# Designing an antibody Fv against a DUF4286 protein

The target is a DUF4286 family protein from Chitinophagaceae.

Target sequence: MLIYNITMQAEWQIHDAWLLWMYETYLPYAMESGCFEKYQLVQLLETDDSEGPTYALQLYAQSKADYNRYLELYLPQIEHQSLEKWEGSLVSFATLMQVVE

Starting heavy (HC) and light (LC) chains, each numbered sequentially: VH: EVQLEESGGGLVTPGGSLRLSCAASGYTFSKHNMSWVRQTPEKRLEWVAFISYDGSKKSYPDTVKGRFTISRDDAKNTLYLQMSSLQSEDTAMYYCTRTNPSGFGYWGRGTTLTVSS VL: QAVVTQESALTTSPGETVTLTCRSSTGAVTFGHFANWVQEKPDHLFTGLIGATNRRFAGVPVRFSGSLIGGKAALTITGAQTEDEAIYFCALKYNGHRVFGGGTKLTVL

Predicted structure:
């Protein structure tokens, strides 16, 4: 089981609109790809939130093949849409993790 | 058309106080975070203050914490930096910037502070 | 206290590709440092070029690009022009605070 973890910081001015977009657009798109079994969206605590809150989106894939299929076929479209909509008000980076327990 | 114009710089003796202003135009000031950045005579850049779009969050590096206060007046489209207990190390060109999580995108032309006896 | 280090000076020629680097004393630079590149031209004209490692600010020419190379942030100018002669600063984000490098003077001859 792999976790595609996306750390995201959304500035306060866009926060409510961005969170709604995550639930209405981003998450349905990611899950409808069939590449992930489940997700978890969590907010990081005890971090500097002067510019905005930081979230981690954890997308659970059964295999490297599912993860690779998502990156190749699905991720580019939603990343492009996200960049157009939020520009520099949203920043993110990704980490691939493996479940050890 | 984002335009930022700093003013209020000058010569101050050690221990003195000064307030800088930054007039903003060409965008909706109340919807954007702002920062102050200074460039020392050695050409080093240092971030010195941040304020969120609604003024609810402010942050400073340890070097100026307790001596500098950032504020904004959205009715006047103006950013301020109140500086006190000034030392020679505070001598610099001070810039206001419009900032977001990706970085410092728009800069003013700066105003000079000299702290000298 | 983190220290950000850049080349002090680089020389290139019109039409050449040049890469400036930005190193962190704390280890490899990652996307989570949200590297920001700023250009200073005479007199005290500062312009944001790149934010969040690889995102051009509006109006920035496409010849400027940002990336991570070998554990450093990198600014690449593809097809340098004479007007690109400037001082280039990088800033890295550490727990919400940004720290600048010493700047790289780029000469275009």
């Amino acid at each position: 089981m792999l976790i595609y973890n996306i750390t995201m910081q959304a500035e306060w001015q866009i926060h409510d609109a961005w969170l709604l977009w995550m639930y209405e657009t981003y998450l349905p798109y990611a899950m409808e790809s069939g590449c992930f079994e489940k997700y978890q969206l969590v907010q990081l605590l005890e971090t500097d939130d002067s510019e905005g809150p930081t979230y981690a989106l954890q997308l659970y894939a059964q295999s490297k093949a599912d993860y690779n299929r998502y990156l190749e076929l699905y991720l580019p479209q939603i990343e492009h849409q996200s960049l157009e909509k939020w520009e520099g008000s949203l920043v993110s980076f990704a980490t691939l993790m493996q479940v050890v327990e | 058309e984002v335009q930022l114009e700093e003013s209020g710089g000058g010569l101050v003796t050690p221990g003195g106080s000064l307030r800088l202003s930054c007039a903003a135009s060409g965008y909706t000031f109340s919807k954007h975070n702002m920062s102050w950045v200074r460039q020392t005579p050695e050409k080093r850049l240092e971030w010195v203050a941040f304020i969120s779009y609604d003024g609810s969050k402010k942050s400073y590096p340890d070097t100026v914490k307790g001596r500098f206060t950032i504020s904004r007046d959205d009715a006047k489209n103006t950013l301020y930096l109140q500086m006190s207990s000034l030392q020679s190390e505070d001598t610099a060109m001070y810039y206001c910037t419009r900032t977001n999580p990706s970085g410092f995108g728009y800069w003013g032309r700066g105003t000079t502070l000299t702290v000298s006896s | 206290q983190a220290v950000v280090t850049q080349e002090s000076a680089l020389t290139t020629s019109p039409g050449e590709t040049v890469t400036l680097t930005c190193r962190s004393s704390t280890g490899a630079v990652t996307f989570g440092h949200f590297a920001n590149w700023v250009q200073e031209k005479p007199d005290h004209l500062f312009t944001g070029l790149i934010g969040a490692t690889n995102r051009r600010f509006a109006g920035v020419p496409v010849r400027f690009s940002g990336s991570l190379i070998g554990g450093k942030a990198a600014l690449t100018i593809t097809g340098a022009q004479t007007e690109d002669e400037a001082i280039y600063f990088c800033a890295l984000k550490y727990n919400g605070h940004r720290v600048f490098g010493g700047g790289t003077k780029l000469t275009v001859l």

Every structure and effect on binding here is a prediction, presumably a reasonable guess, and none is measured.

## Round 1: LC R55H

Problem: What does the mutation LC R55H do in CDR-L2?

Solution: The predicted effect is negative. Both side chains rest against target Leu83, so the contacts leave the loss unexplained. LC Arg55 stays.

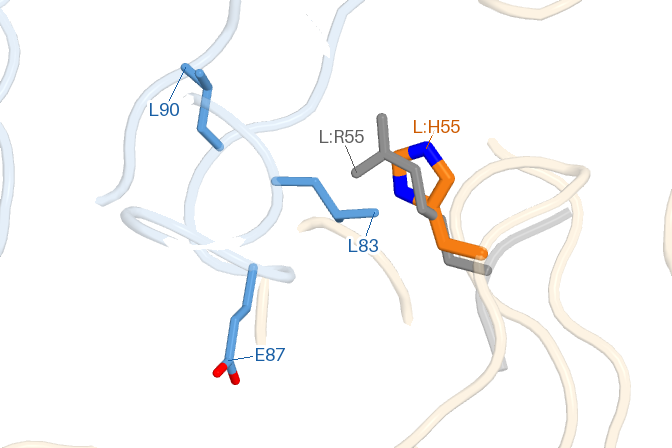
LC R55H, with the old side chain gray, the new one orange, and target Leu83, Glu87 and Leu90 blue. Throughout, dashed lines are the polar contacts of just the one model drawn; a bond that most other predictions lack is treated as absent in the text.

## Round 2: HC N100E, HC P101F, LC K93R

Problem: How do the CDR3 loops take HC N100E, HC P101F and LC K93R?

Solution: The variant is a far poorer predicted binder. Originally, HC Asn100 meets target Gly88, HC Pro101 fits against target Glu11, Ser89 and Val91, and LC Lys93 bonds with target Gln9 and Glu51. The new complex cannot be modelled reliably, so the cause is uncertain.

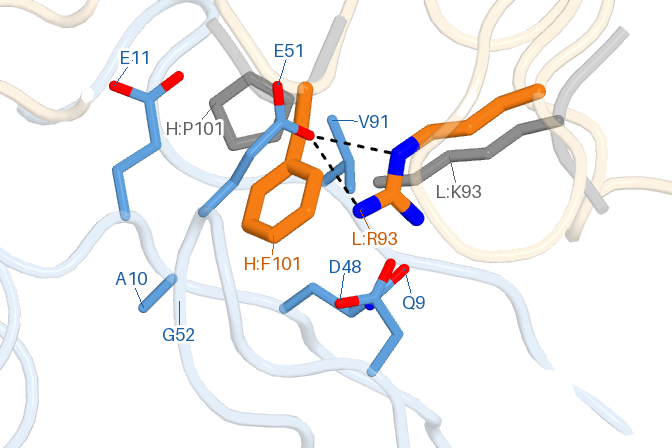
HC P101F and LC K93R near target Gln9, Glu11, Glu51 and Val91.

## Round 3: HC P101D, LC G32A

Problem: What about HC P101D together with LC G32A in CDR-L1?

Solution: The predicted effect is strongly negative, with no trustworthy placement. LC Gly32 only grazes target Phe93. Aspartate at HC 101 would remove proline's rigidity and might repel target Glu11.

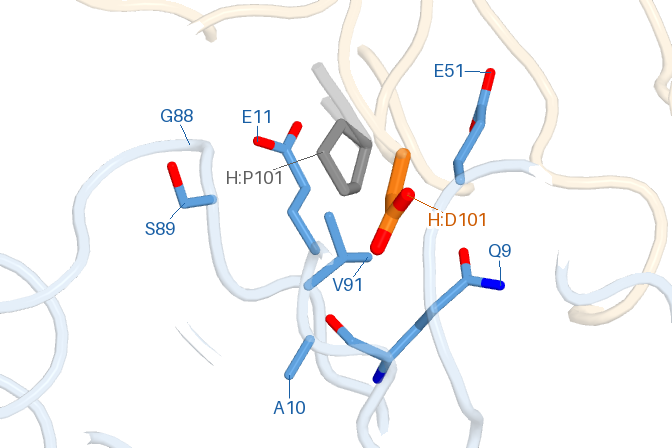
HC P101D near target Glu11, Ser89 and Val91.

## Round 4: HC K31L, HC S52N

Problem: What follows from HC K31L in CDR-H1 and HC S52N in CDR-H2?

Solution: Predicted binding is about unchanged, and the starting design stays. HC 31 brushes target Gln13 either way, while HC Asn52 keeps a faint contact with target Ser50 and adds one with Trp12.

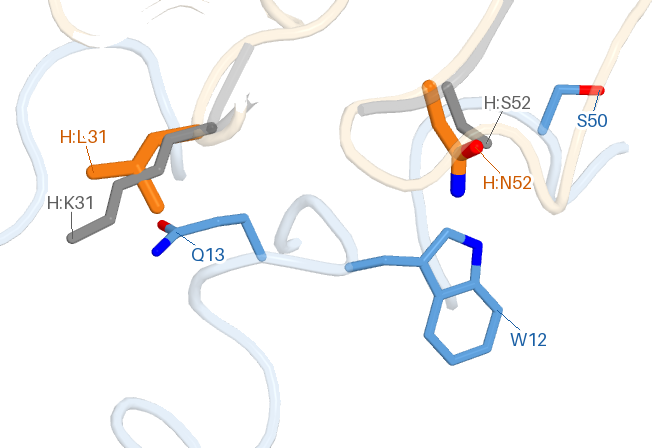
HC S52N and K31L near target Trp12, Gln13 and Ser50.

## Round 5: LC F31L, K93E, R98V

Problem: Suppose LC F31L in CDR-L1 joins LC K93E and R98V in CDR-L3. What happens?

Solution: This is a much poorer predicted binder, and its position is unresolved. LC Phe31 normally lies against target Phe93, while LC Lys93 and Arg98 both form salt bridges to target Glu51. Removing both positive charges and adding a negative one probably turns attraction into repulsion.

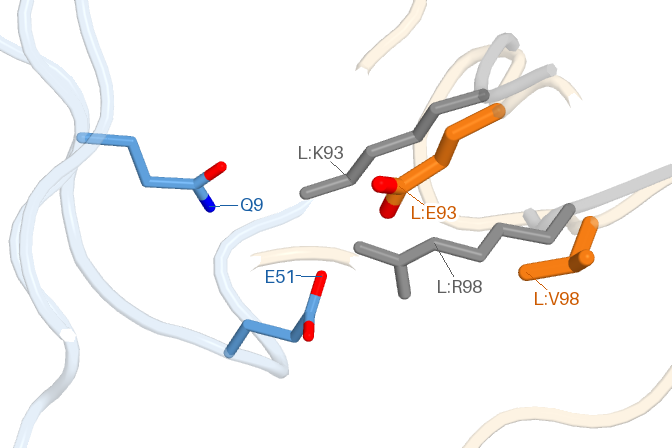
LC K93E and R98V, laid onto the earlier pose, near target Gln9 and Glu51.

## Round 6: HC S59D, LC F34N

Problem: How do HC S59D in CDR-H2 and LC F34N in CDR-L1 fare?

Solution: The predicted effect is negative. HC Ser59 skims target Ser50, whereas aspartate sits near the like charge of target Asp48. LC Phe34 covers target Val91, Ser92 and Phe93, whereas asparagine scarcely reaches Gln9 and Val91. Repulsion, lost hydrophobic packing or both could be responsible.

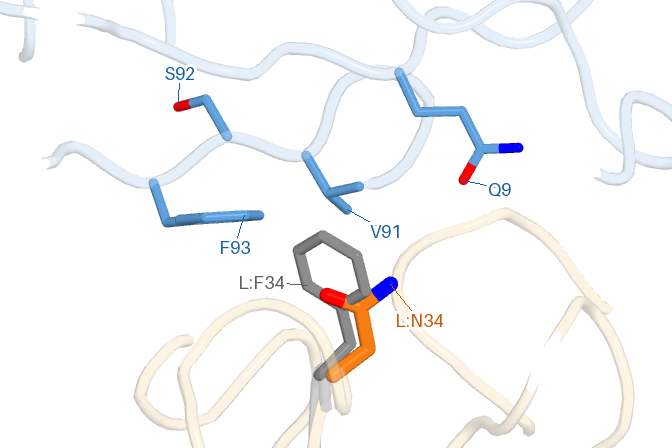
LC F34N near target Gln9, Val91, Ser92 and Phe93.

## Round 7: HC K31Y, HC Y53F, LC R55T

Problem: What do you expect of HC K31Y, HC Y53F and LC R55T, each in a different loop?

Solution: They make a poorer predicted binder. HC Tyr31 gains a backbone hydrogen bond to target Gln13, HC Phe53 retains the packing against target Trp12 and Gln13, and HC Lys57 adds packing against target Asp49. However, the short LC Thr55 nearly loses target Leu83, which may outweigh the gains.

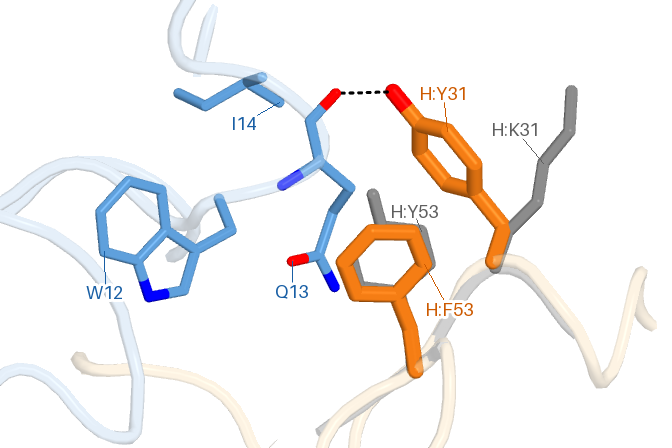
HC Y53F and K31Y near target Trp12, Gln13 and Ile14.

## Round 8: HC S52N

Problem: What does HC S52N do alone?

Solution: It gives a better predicted binder, now the best design so far. Serine brushes only target Ser50, while the longer asparagine also reaches Trp12, a light touch that may explain the gain. By inference, HC K31L cancels this benefit in round 4.

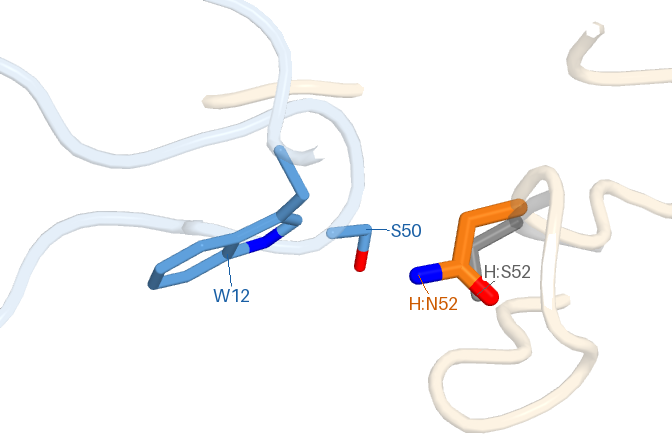
HC S52N near target Trp12 and Ser50.

## Round 9: HC P101N, LC K93L

Problem: Where do the CDR3 mutations HC P101N and LC K93L lead?

Solution: The predicted effect is strongly negative. HC Asn101 forms hydrogen bonds with target Gln9, Glu11, Gly88 and Ser89, but LC Leu93 gives up lysine's bond to target Gln9 and salt bridge to Glu51. The new bonds apparently cannot repay the loss of that charge, the proline ring or both.

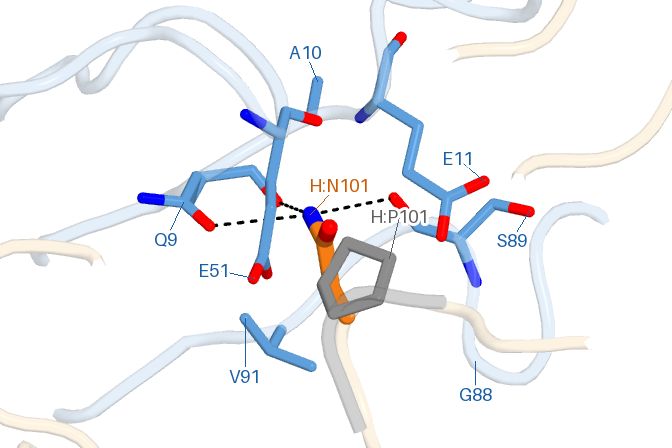
HC P101N near target Gln9, Glu11, Gly88 and Ser89.

## Round 10: HC N52S, HC P101S, LC K93R

Problem: What if the reversal HC N52S accompanies HC P101S and LC K93R?

Solution: A far poorer predicted binder results. LC Arg93 preserves lysine's bonds, HC Ser52 loses touch with target Trp12, and HC Ser101 hydrogen-bonds to target Gln9, Glu11 and Glu51. Every variant lacking HC Pro101 fares badly, suggesting that its ring shapes the loop, although it is never replaced alone.

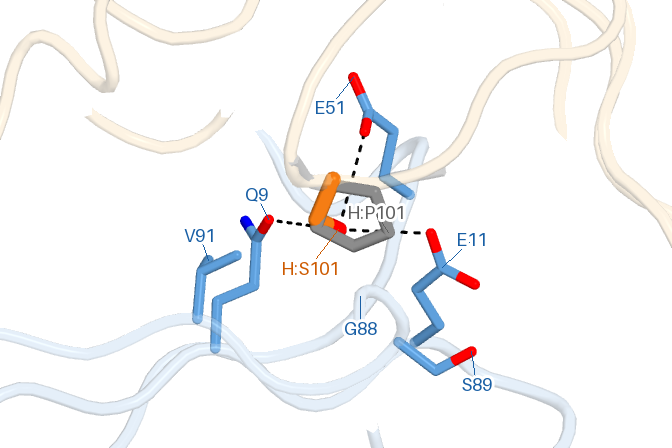
HC P101S near target Gln9, Glu11, Glu51 and Val91.

## Round 11: HC Y53K

Problem: How does CDR-H2 respond to HC Y53K?

Solution: The predicted effect is large and negative, leaving no dependable model of the complex. HC Tyr53 lies against helical target residues Trp12 and Gln13, and a flexible, charged lysine probably cannot replace its broad aromatic face.

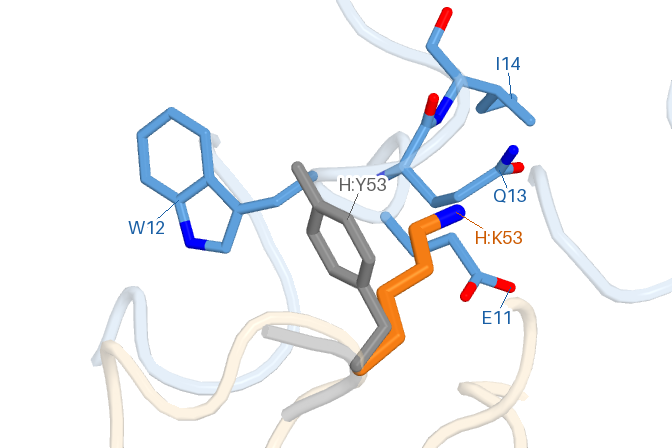
HC Y53K, laid onto the earlier pose, near target Trp12 and Gln13.

## Round 12: HC N33S, LC G32A

Problem: What comes of HC N33S and LC G32A, one in each CDR1?

Solution: The predicted effect is positive, and both are carried forward. HC Ser33 keeps the hydrogen bond to target Glu11 with less bulk. LC Ala32 adds a methyl group that turns a glancing contact with target Phe93 into packing. Either could help, and HC P101D now looks the likelier cause of round 3's loss.

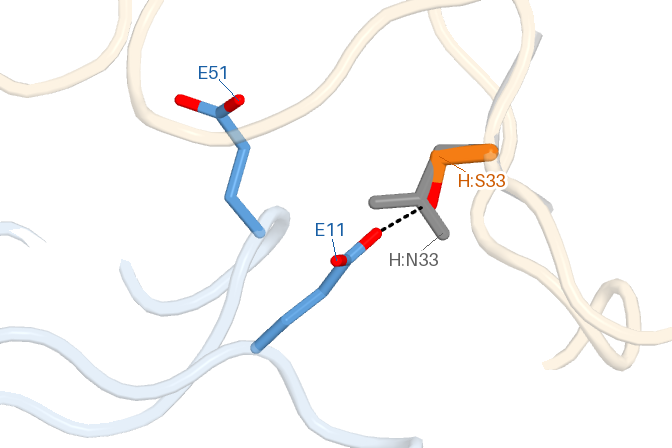
HC N33S near target Glu11 and Glu51.

## Round 13: HC F50I, LC F34I, LC G96Y

Problem: HC F50I and LC F34I remove rings, while LC G96Y adds one in CDR-L3. What is the balance?

Solution: This is a better predicted binder and becomes the best design so far. HC Ile50 keeps target Glu51 but loses Ser50, and LC Ile34 keeps target Val91 but loses Phe93. Where glycine hardly reaches target Asp48, LC Tyr96 nestles against target Gln9, Thr47 and Asp48 and hydrogen-bonds to Thr54.

Target Asp48 also gains hydrogen bonds from HC Ser59 and LC His97, while its backbone loses one from LC Asn95. The tyrosine plausibly drives the gain by filling unused space, but it is not tested separately.

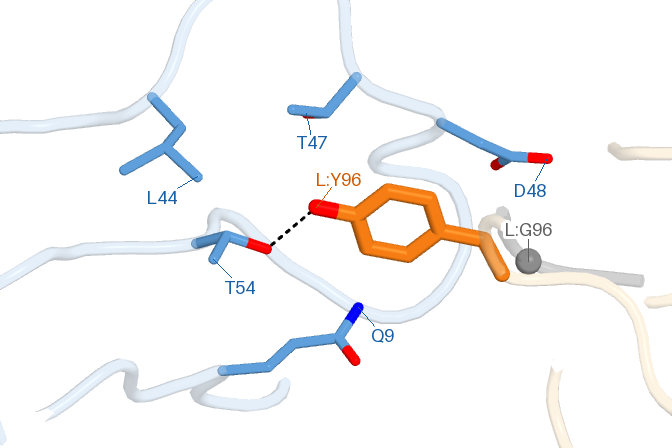
LC G96Y near target Gln9, Thr47, Asp48 and Thr54.

## Round 14: HC K31Q

Problem: What happens when HC K31Q removes a charge from CDR-H1?

Solution: The predicted effect is neutral, so lysine stays. Packing against target Gln13 gives way to a hydrogen bond with it, seemingly an even trade.

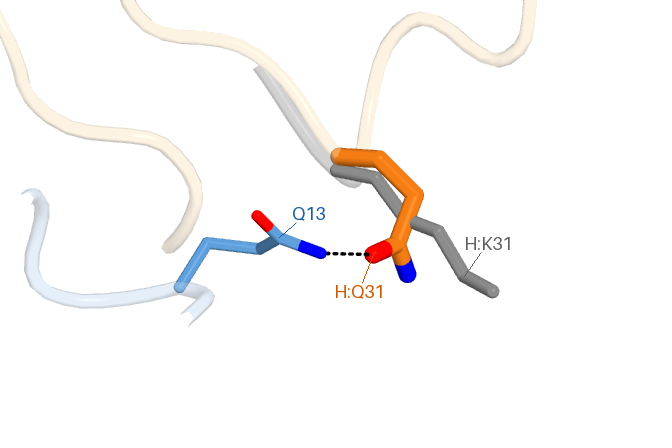
HC K31Q beside target Gln13.

## Round 15: HC S33F, HC N52Y, LC Y96M

Problem: How do HC S33F, HC N52Y and LC Y96M perform together?

Solution: They yield a much poorer predicted binder whose docking is uncertain. Large rings may crowd the places where HC Ser33 meets target Glu11 and HC Asn52 meets target Trp12. Methionine also lacks the hydroxyl that suits LC Tyr96 to bonding with target Thr54.

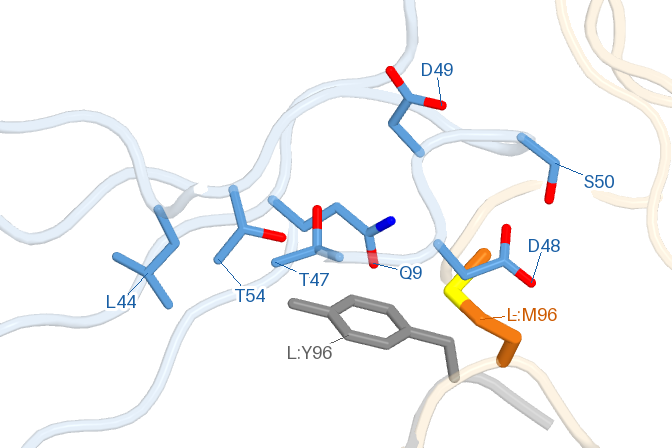
LC Y96M, laid onto the earlier pose, near target Gln9, Thr47, Asp48 and Thr54.

## Round 16: LC F31G, I34L

Problem: What do LC F31G and I34L do within CDR-L1?

Solution: The predicted effect is strongly negative, yet LC 31 still grazes target Phe93 and LC 34 still rests on target Val91. Elsewhere, LC Tyr96 trades packing against target Gln9 for a bond to the Glu46 backbone, HC Ser59 loses its bond to target Asp48, and HC Ser102 loses packing against target Gly88. A changed loop shape may be shifting the wider interface.

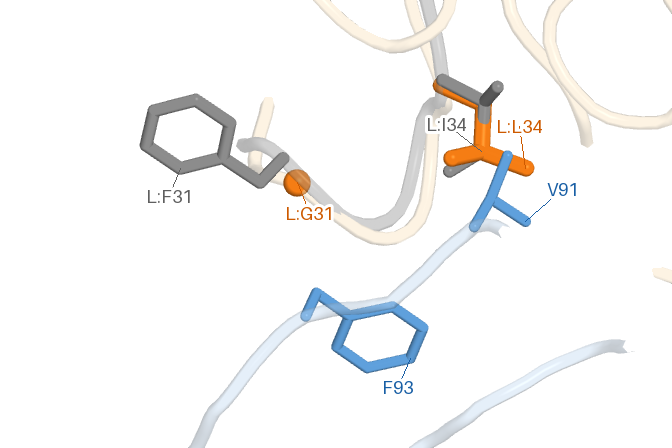
LC I34L and F31G near target Val91 and Phe93.

## Round 17: HC I50Q, K57L

Problem: What results from HC I50Q and K57L in CDR-H2?

Solution: The variant is a far poorer predicted binder and cannot be placed with confidence. HC Ile50 normally presses against target Glu51, while HC Lys57 lies along target Trp12 and Ser50 and forms a salt bridge with Asp49. Losing a positive charge beside this acidic loop probably contributes.

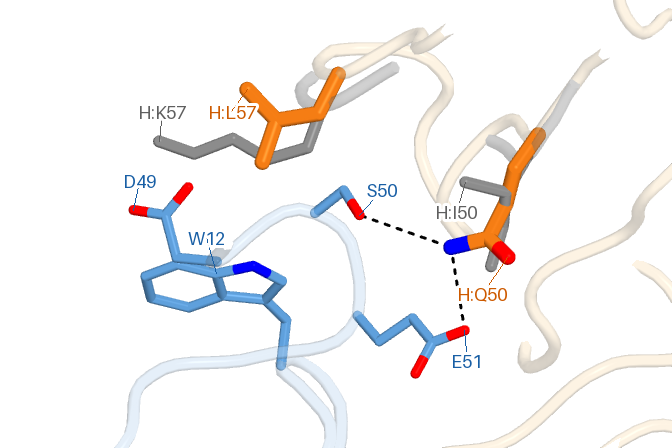
HC K57L and I50Q near target Trp12, Asp49, Ser50 and Glu51.

## What this target wants

The best design overall comes from round 13 and is a far better predicted binder than the start. It carries HC N33S, F50I and S52N with LC G32A, F34I and G96Y.

Final sequences: VH: EVQLEESGGGLVTPGGSLRLSCAASGYTFSKHSMSWVRQTPEKRLEWVAIINYDGSKKSYPDTVKGRFTISRDDAKNTLYLQMSSLQSEDTAMYYCTRTNPSGFGYWGRGTTLTVSS VL: QAVVTQESALTTSPGETVTLTCRSSTGAVTFAHIANWVQEKPDHLFTGLIGATNRRFAGVPVRFSGSLIGGKAALTITGAQTEDEAIYFCALKYNYHRVFGGGTKLTVL

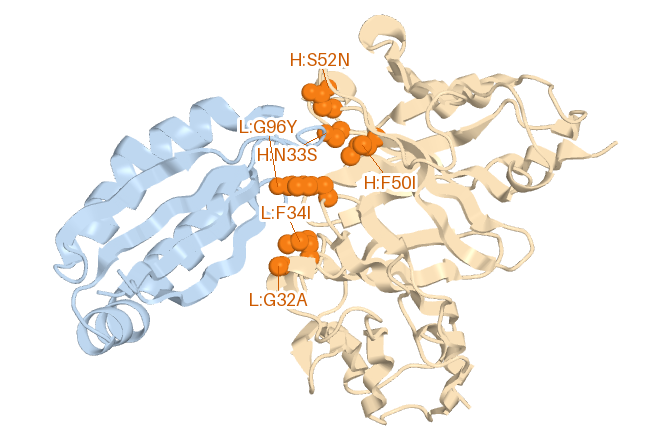
The final complex, with the target pale blue, the binder pale orange and the changed side chains as orange spheres.

The predictions favor positive charges facing the target's acidic loop: HC Lys57 for target Asp49, and LC Lys93 and Arg98 for target Glu51. They also favor aromatic rings at HC 53, against target Trp12 and Gln13, and at LC 96, where tyrosine combines packing with a hydrogen bond. Small polar side chains suit HC 33, 52 and 59.

Around target Val91 and Phe93, the preferred design offers nonpolar surfaces from HC Pro101, LC Ala32 and LC Ile34, and it retains LC Phe31. The long LC Arg55 reaches target Leu83 and, in the final model, bonds to the backbone of target Glu87 and Leu90.

The predictions disfavor acids beside the target's carboxylates, removal of the salt bridges, bulky rings at HC 33 and 52, and trading HC Pro101 for extra hydrogen bonds. Most of these preferences are inferred from combined mutations, so they say more about patches of the interface than about single residues.